The starting design is a 63-residue minibinder that lays its first two helices against a largely helical surface of its target, a putative bacterial tRNA (cytidine(34)-2'-O)-methyltransferase.

Target sequence: MNWYSAKDISNAPAHDDAILSAGLNVVLIRPEIAPNAGNISRLCYASGTKLHIVGKPGFDIKTDSQFKRAAVDYWDRLDIKRYENFEEFENSIEMKPDGEKPGVILTSTNGRSLYFDYKYRPGDYIVFGPESSGIEASLLERHAASTVRIPLNSEVRSLNLSTACGIIVFHAIASIYHSSLI

Starting binder: QFSKEEVFLRLARLLLDLFSDDDDDDDKEAIKEAAYRLFLIFSDDDDDDDDYEEVFESILSPR

Nothing here rests on a binding measurement: the structures and outcomes are all predictions.

The middle of the interface is hydrophobic. Binder L11, L14, L15 and L18, on helix 1, gather around target F170. On helix 2, binder I31 and A34 cover target I167, while binder I41 and F42 meet target A174 and H178. Among the polar contacts, binder R10 forms a salt bridge with target D16, and binder D22 and D27 both hydrogen-bond to target T163. Each step mutates the running best and is compared with it.

Step 1 combines F to S at position 2, L to A at position 14 and D to L at position 27, and is predicted to impair binding severely. The variant cannot be placed reliably, so only the old contacts offer clues. Binder F2 lies against the target loop around P13 and I19, L14 against target F170, and D27 bonds to target T163 and the N160 backbone. Two side chains shrink and a third loses its hydrogen-bonding groups, and any of these could be responsible.

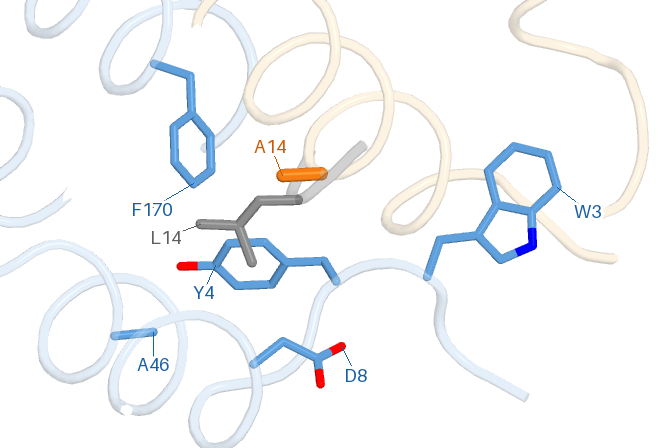
L to A at position 14 with target residues including A46 and F170; the old side chain is gray, the new one orange and the target's residues blue. Dashes in these pictures mark polar contacts in a single prediction; some don't hold up in repeat predictions, and the text doesn't count them.

Step 2, R to L at position 13, is expected to give a much weaker binder. Neither side chain holds a lasting contact with the target from this helix 1 position, so the contacts don't explain the result. Replacing a charge with a greasy group may affect the binder itself, but that is a guess.

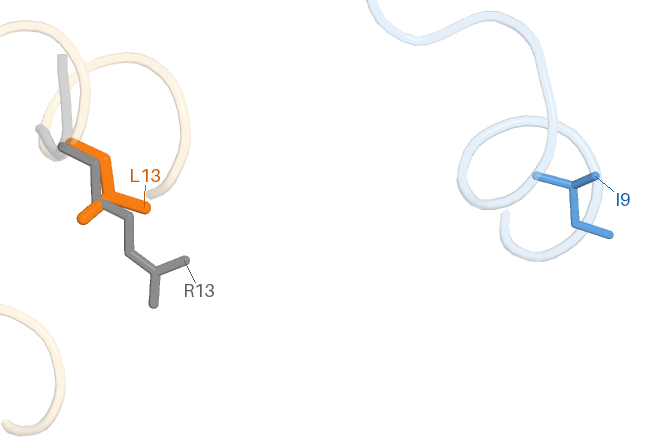
R to L at position 13, with target I9.

Step 3 makes three mutations: L to V at position 11, D to E at position 26 and F to V at position 42. Together they are predicted to impair binding greatly. Binder L11 spans target I19, F170 and A174, whereas the shorter valine reaches only F170. On helix 2, E26 gives up target V156 and only grazes L159, and V42 leaves target A174 and H178 for W3. The whole binder shifts, plausibly because two hydrophobic supports have shrunk at once.

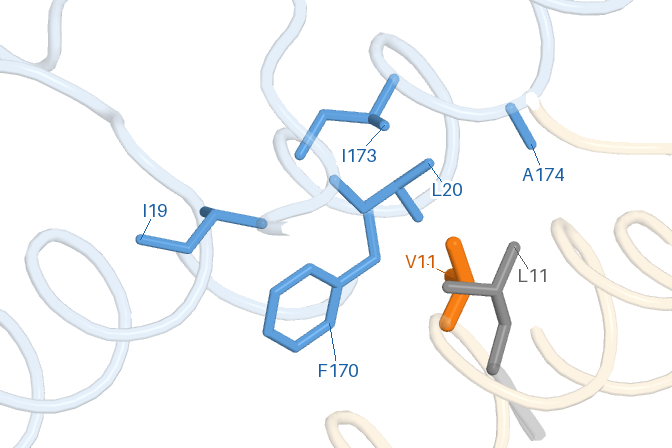
L to V at position 11, with target I19, L20, F170, I173 and A174.

Step 4 is D to E at position 22, which is predicted to improve binding. This residue sits in the loop between the first two helices. The aspartate hydrogen-bonds to target T163, while the glutamate merely brushes it, and binder D27 gains packing against target L159. Perhaps the longer side chain moves its charge away from D27 and lets that residue settle better. E22 is carried forward in the new running best.

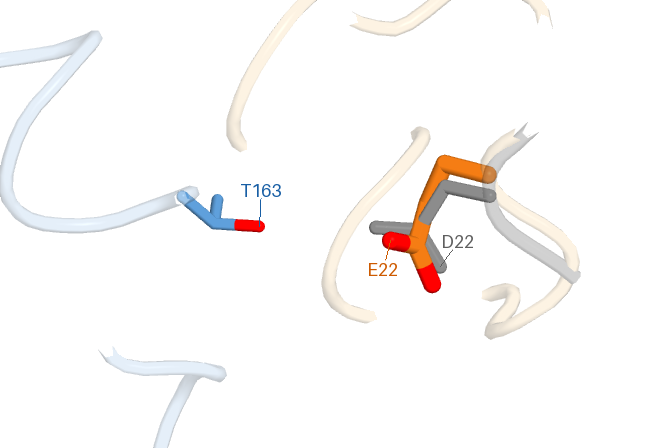
D to E at position 22, with target T163.

In step 5, F to Q at position 19, S to F at position 20 and R to V at position 37 yield what is expected to be a far weaker binder. No dependable bound arrangement emerges. In the running best, F19 covers target S162, T163 and G166, R37 leans on target F116, and loop residue S20 has no regular partner. Trading the F19 ring for a polar amide is a reasonable suspect, though it is never tested alone.

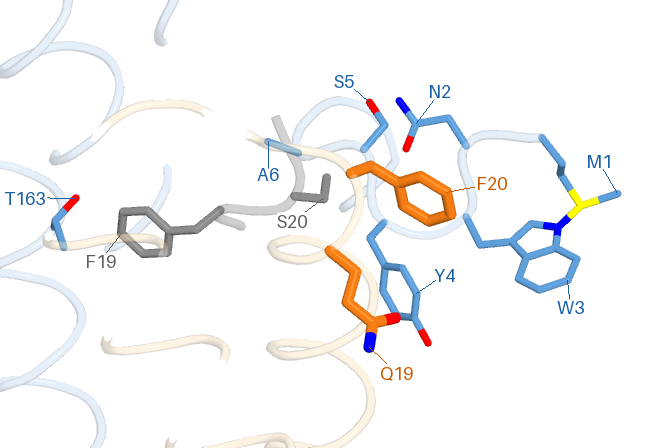
F to Q at position 19 and S to F at position 20, laid onto the earlier design's pose, with target M1 through A6 and T163.

Step 6 changes L to M at position 14, leaving predicted binding about the same. In the running best, the leucine touches target A46 and F170. Methionine keeps both and adds target L20. A flexible hydrophobic chain seems to fit here, but the extra contact brings no clear benefit, and leucine stays.

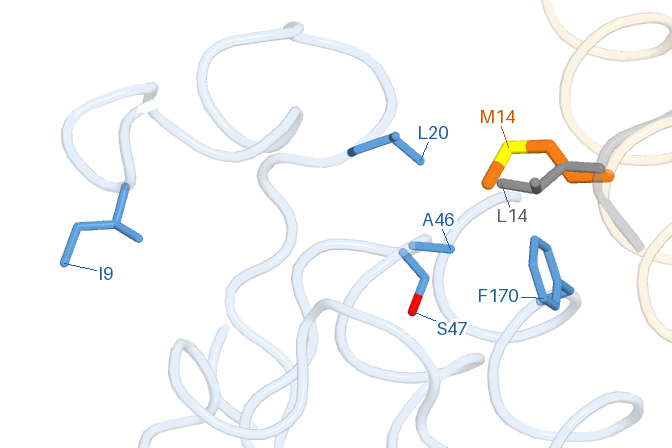
L to M at position 14, with target residues including L20, A46 and F170.

Step 7 brings L to M at position 15, L to I at position 18 and S to Y at position 20, a set predicted to impair binding. Binder M15 keeps target F170 but loses G166, I18 still meets target L43 and F170, and Y20 finds no steady partner. The binder also moves, separating its L11 from target F170 and its I31 from target I167. The two helix mutations preserve hydrophobicity, which suggests that shape matters too, although the tyrosine cannot be ruled out.

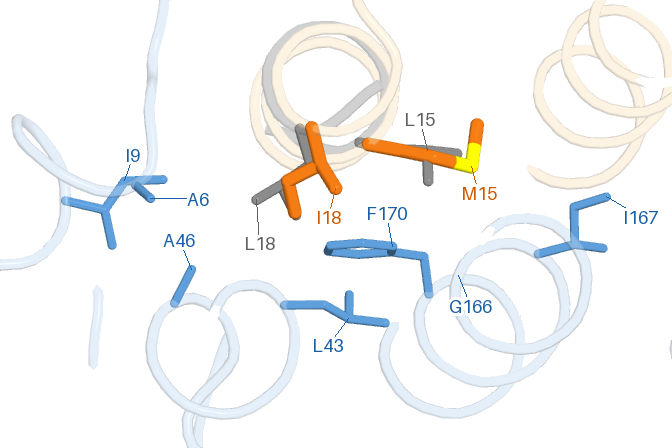
L to I at position 18 and L to M at position 15, with target residues including L43, G166, I167 and F170.

With F to L at position 2, L to I at position 14 and D to E at position 44, the step 8 variant is expected to be a much weaker binder. Position 2 still touches target I19, and loop position 44 has no stable contact either way. Binder I14 retains target F170 but loses A46. The pose changes, and binder L11, L15 and I31 lose target I173, F170 and I167 respectively. Isoleucine branches next to the backbone, so it may fit this helical site less well than leucine or methionine.

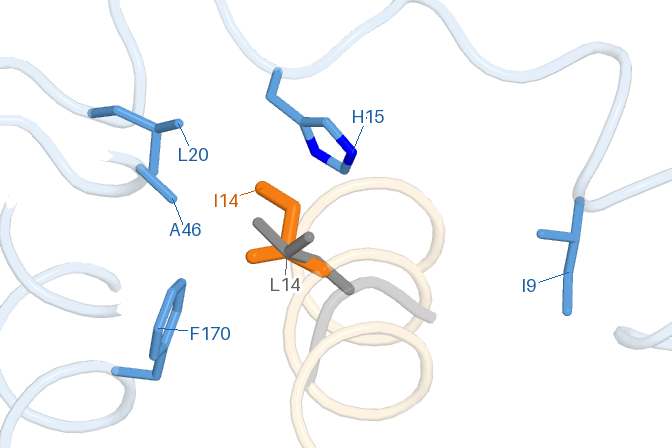
L to I at position 14, with target residues including L20, A46 and F170.

Step 9 introduces F to Y at position 2, D to W at position 17 and R to M at position 37. Predicted binding is essentially unchanged. Binder Y2 adds a hydrogen bond to target D16, and M37 keeps target F116. Where the aspartate has no steady partner, W17 spreads from helix 1 over the target stretch from K7 to P13, with a backbone hydrogen bond to K7. Binder I31, however, loses target I167. The gains may offset that loss, or this mostly loop surface may offer little. None of these mutations is kept.

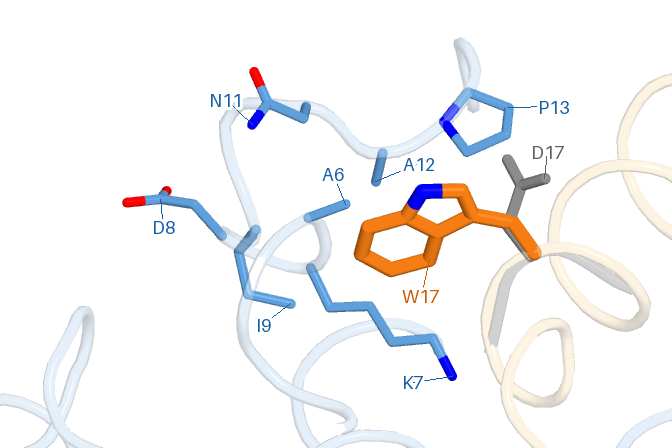
D to W at position 17, with target residues including K7, D8, I9, N11, A12 and P13.

Step 10 tries F to H at position 2, R to I at position 13 and L to H at position 14, and is predicted to impair binding sharply. Binder H2 touches target H15 and I19, while I13 loses the arginine's faint contact with target Y4. H14 stays on target F170 but exchanges A46 for I9. Nearby, binder L18 comes off target L43 and F170, and binder F19 off target S162. A polar ring may unsettle the hydrophobic cluster, but step 2 shows that replacing R13 can be costly by itself.

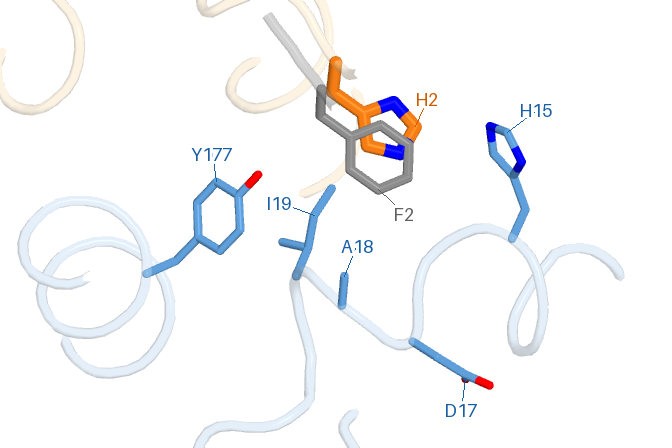
F to H at position 2, with target H15, D17, A18, I19 and Y177.

Step 11 joins V to A at position 7, D to N at position 27 and S to E at position 58. The result is expected to be a stronger binder. Binder A7 still contacts target I19 and Y177, and binder F2 gains a backbone hydrogen bond to Y177. N27 keeps the bonds to target T163 and the N160 backbone, though it loses L159. On helix 3, E58 just reaches target K7. Alanine may allow a closer approach, and a neutral amide may be easier to bury than a carboxylate, but the credit cannot be divided. All three mutations enter the running best.

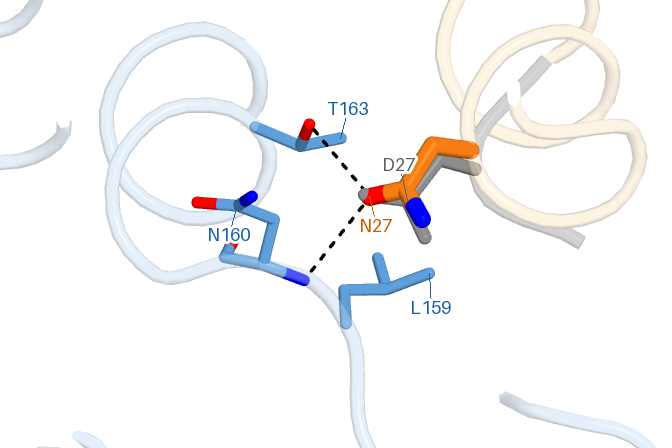
D to N at position 27, with target L159, N160 and T163.

Step 12 consists of L to A at position 15, D to N at position 26 and I to K at position 41, and is predicted to impair binding heavily. The modelled placement is too uncertain to interpret. Beforehand, L15 rests on target G166 and F170, D26 on target V156, and I41 among target H171, A174, S175 and H178. Alanine probably leaves a gap, and lysine would put a charge into a closely packed site.

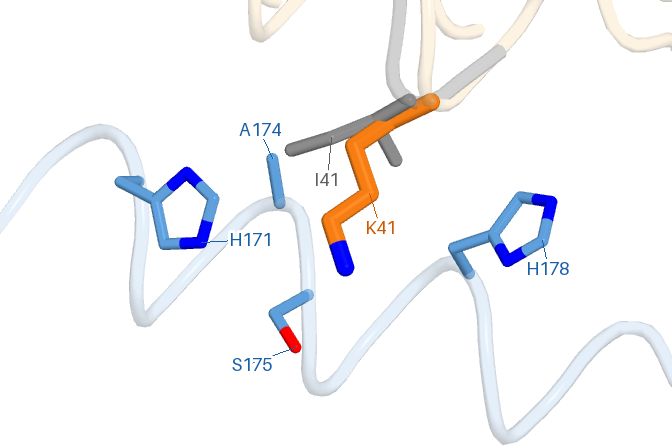
I to K at position 41, with target H171, A174, S175 and H178.

In step 13, F to L at position 2, K to N at position 4 and V to E at position 55 make little difference to predicted binding. Binder L2 keeps target I19 but loses D17 and the bond to Y177. N4 leaves target M1 and skims H178 and L181, and E55 loses the valine's contact with target W3. These peripheral contacts appear dispensable, which also makes L2 a less likely cause of the step 8 result. The running best is unchanged.

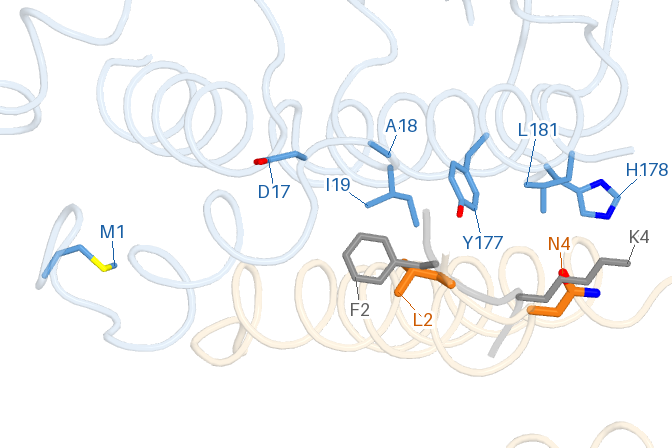
F to L at position 2 and K to N at position 4, with target residues including M1, I19, Y177 and H178.

Step 14 makes Q to T at position 1, E to P at position 5 and R to V at position 37, and a far weaker binder is expected. There is no trustworthy pose to inspect. In the running best, Q1 touches target L181, E5 lies along target M1 to W3 and bonds to the N2 backbone, and R37 meets target F116. Proline cannot make that side-chain bond and may distort helix 1. Valine at 37 also appears in step 5, making it another suspect.

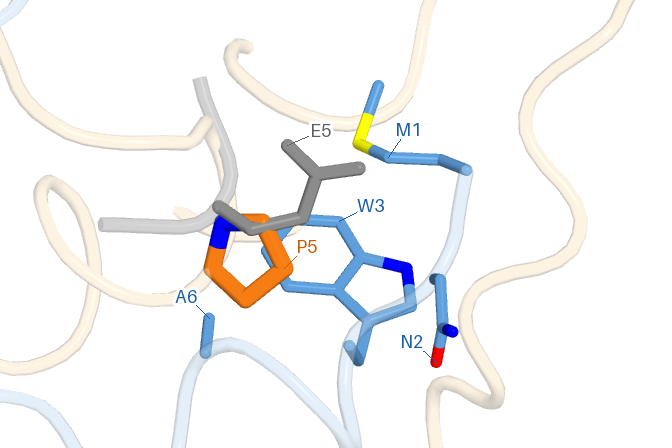
E to P at position 5, laid onto the earlier design's pose, with target M1, N2, W3 and A6.

Step 15, E to H at position 33, is predicted neither to improve nor to impair binding appreciably. Neither residue engages the target consistently from this spot on helix 2, which fits the outcome. Glutamate stays.

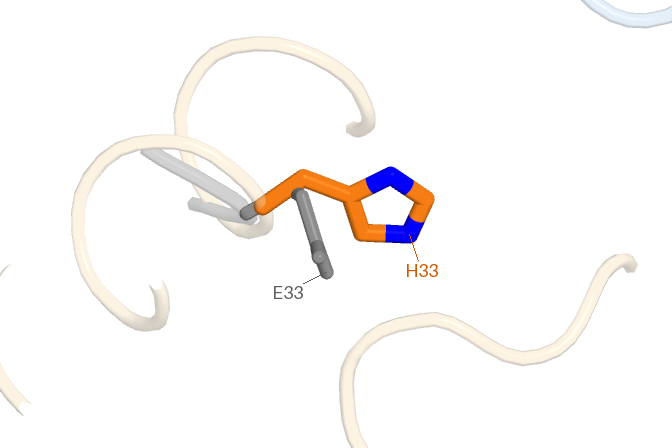
E to H at position 33, with no target residue close enough to draw.

The overall best is the step 11 design, which is expected to be a stronger binder than the start. It carries V to A at position 7, D to E at position 22, D to N at position 27 and S to E at position 58.

Final binder: QFSKEEAFLRLARLLLDLFSDEDDDDNKEAIKEAAYRLFLIFSDDDDDDDDYEEVFEEILSPR

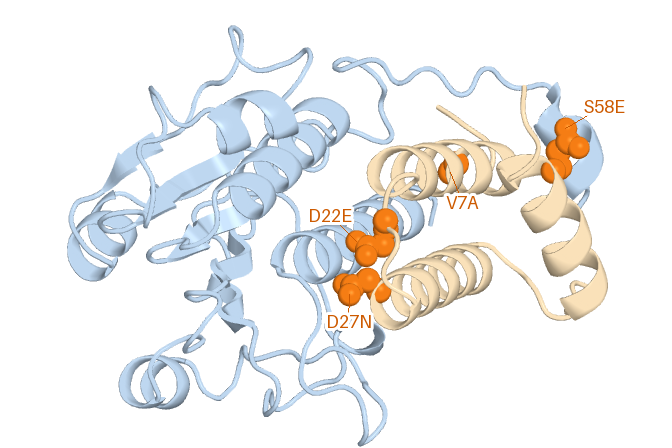
The final complex, with the target pale blue, the binder pale orange and the side chains that differ from the start as orange spheres.

For this target, the predictions favor a well-fitted hydrophobic face: binder leucines 11, 14, 15 and 18 around target F170, binder F19 and I31 beside target T163, and binder I41 and F42 against target A174 and H178. Methionine is tolerated at 14. Near target T163 and N160, they favor glutamate at binder position 22 and a small hydrogen-bonding side chain at 27, asparagine in the best design. Position 7 can be small, position 2 accepts leucine or tyrosine in some combinations, and R13 is worth keeping despite its sparse contacts.

The predictions disfavor combinations that shrink the central hydrophobic residues, alter their branching or make them polar, as well as those with proline at 5 or valine at 37. Since these warnings come from grouped mutations, each individual culprit remains uncertain. Extra contacts at the edge do not reliably improve predicted binding, so preserving the central packing comes first.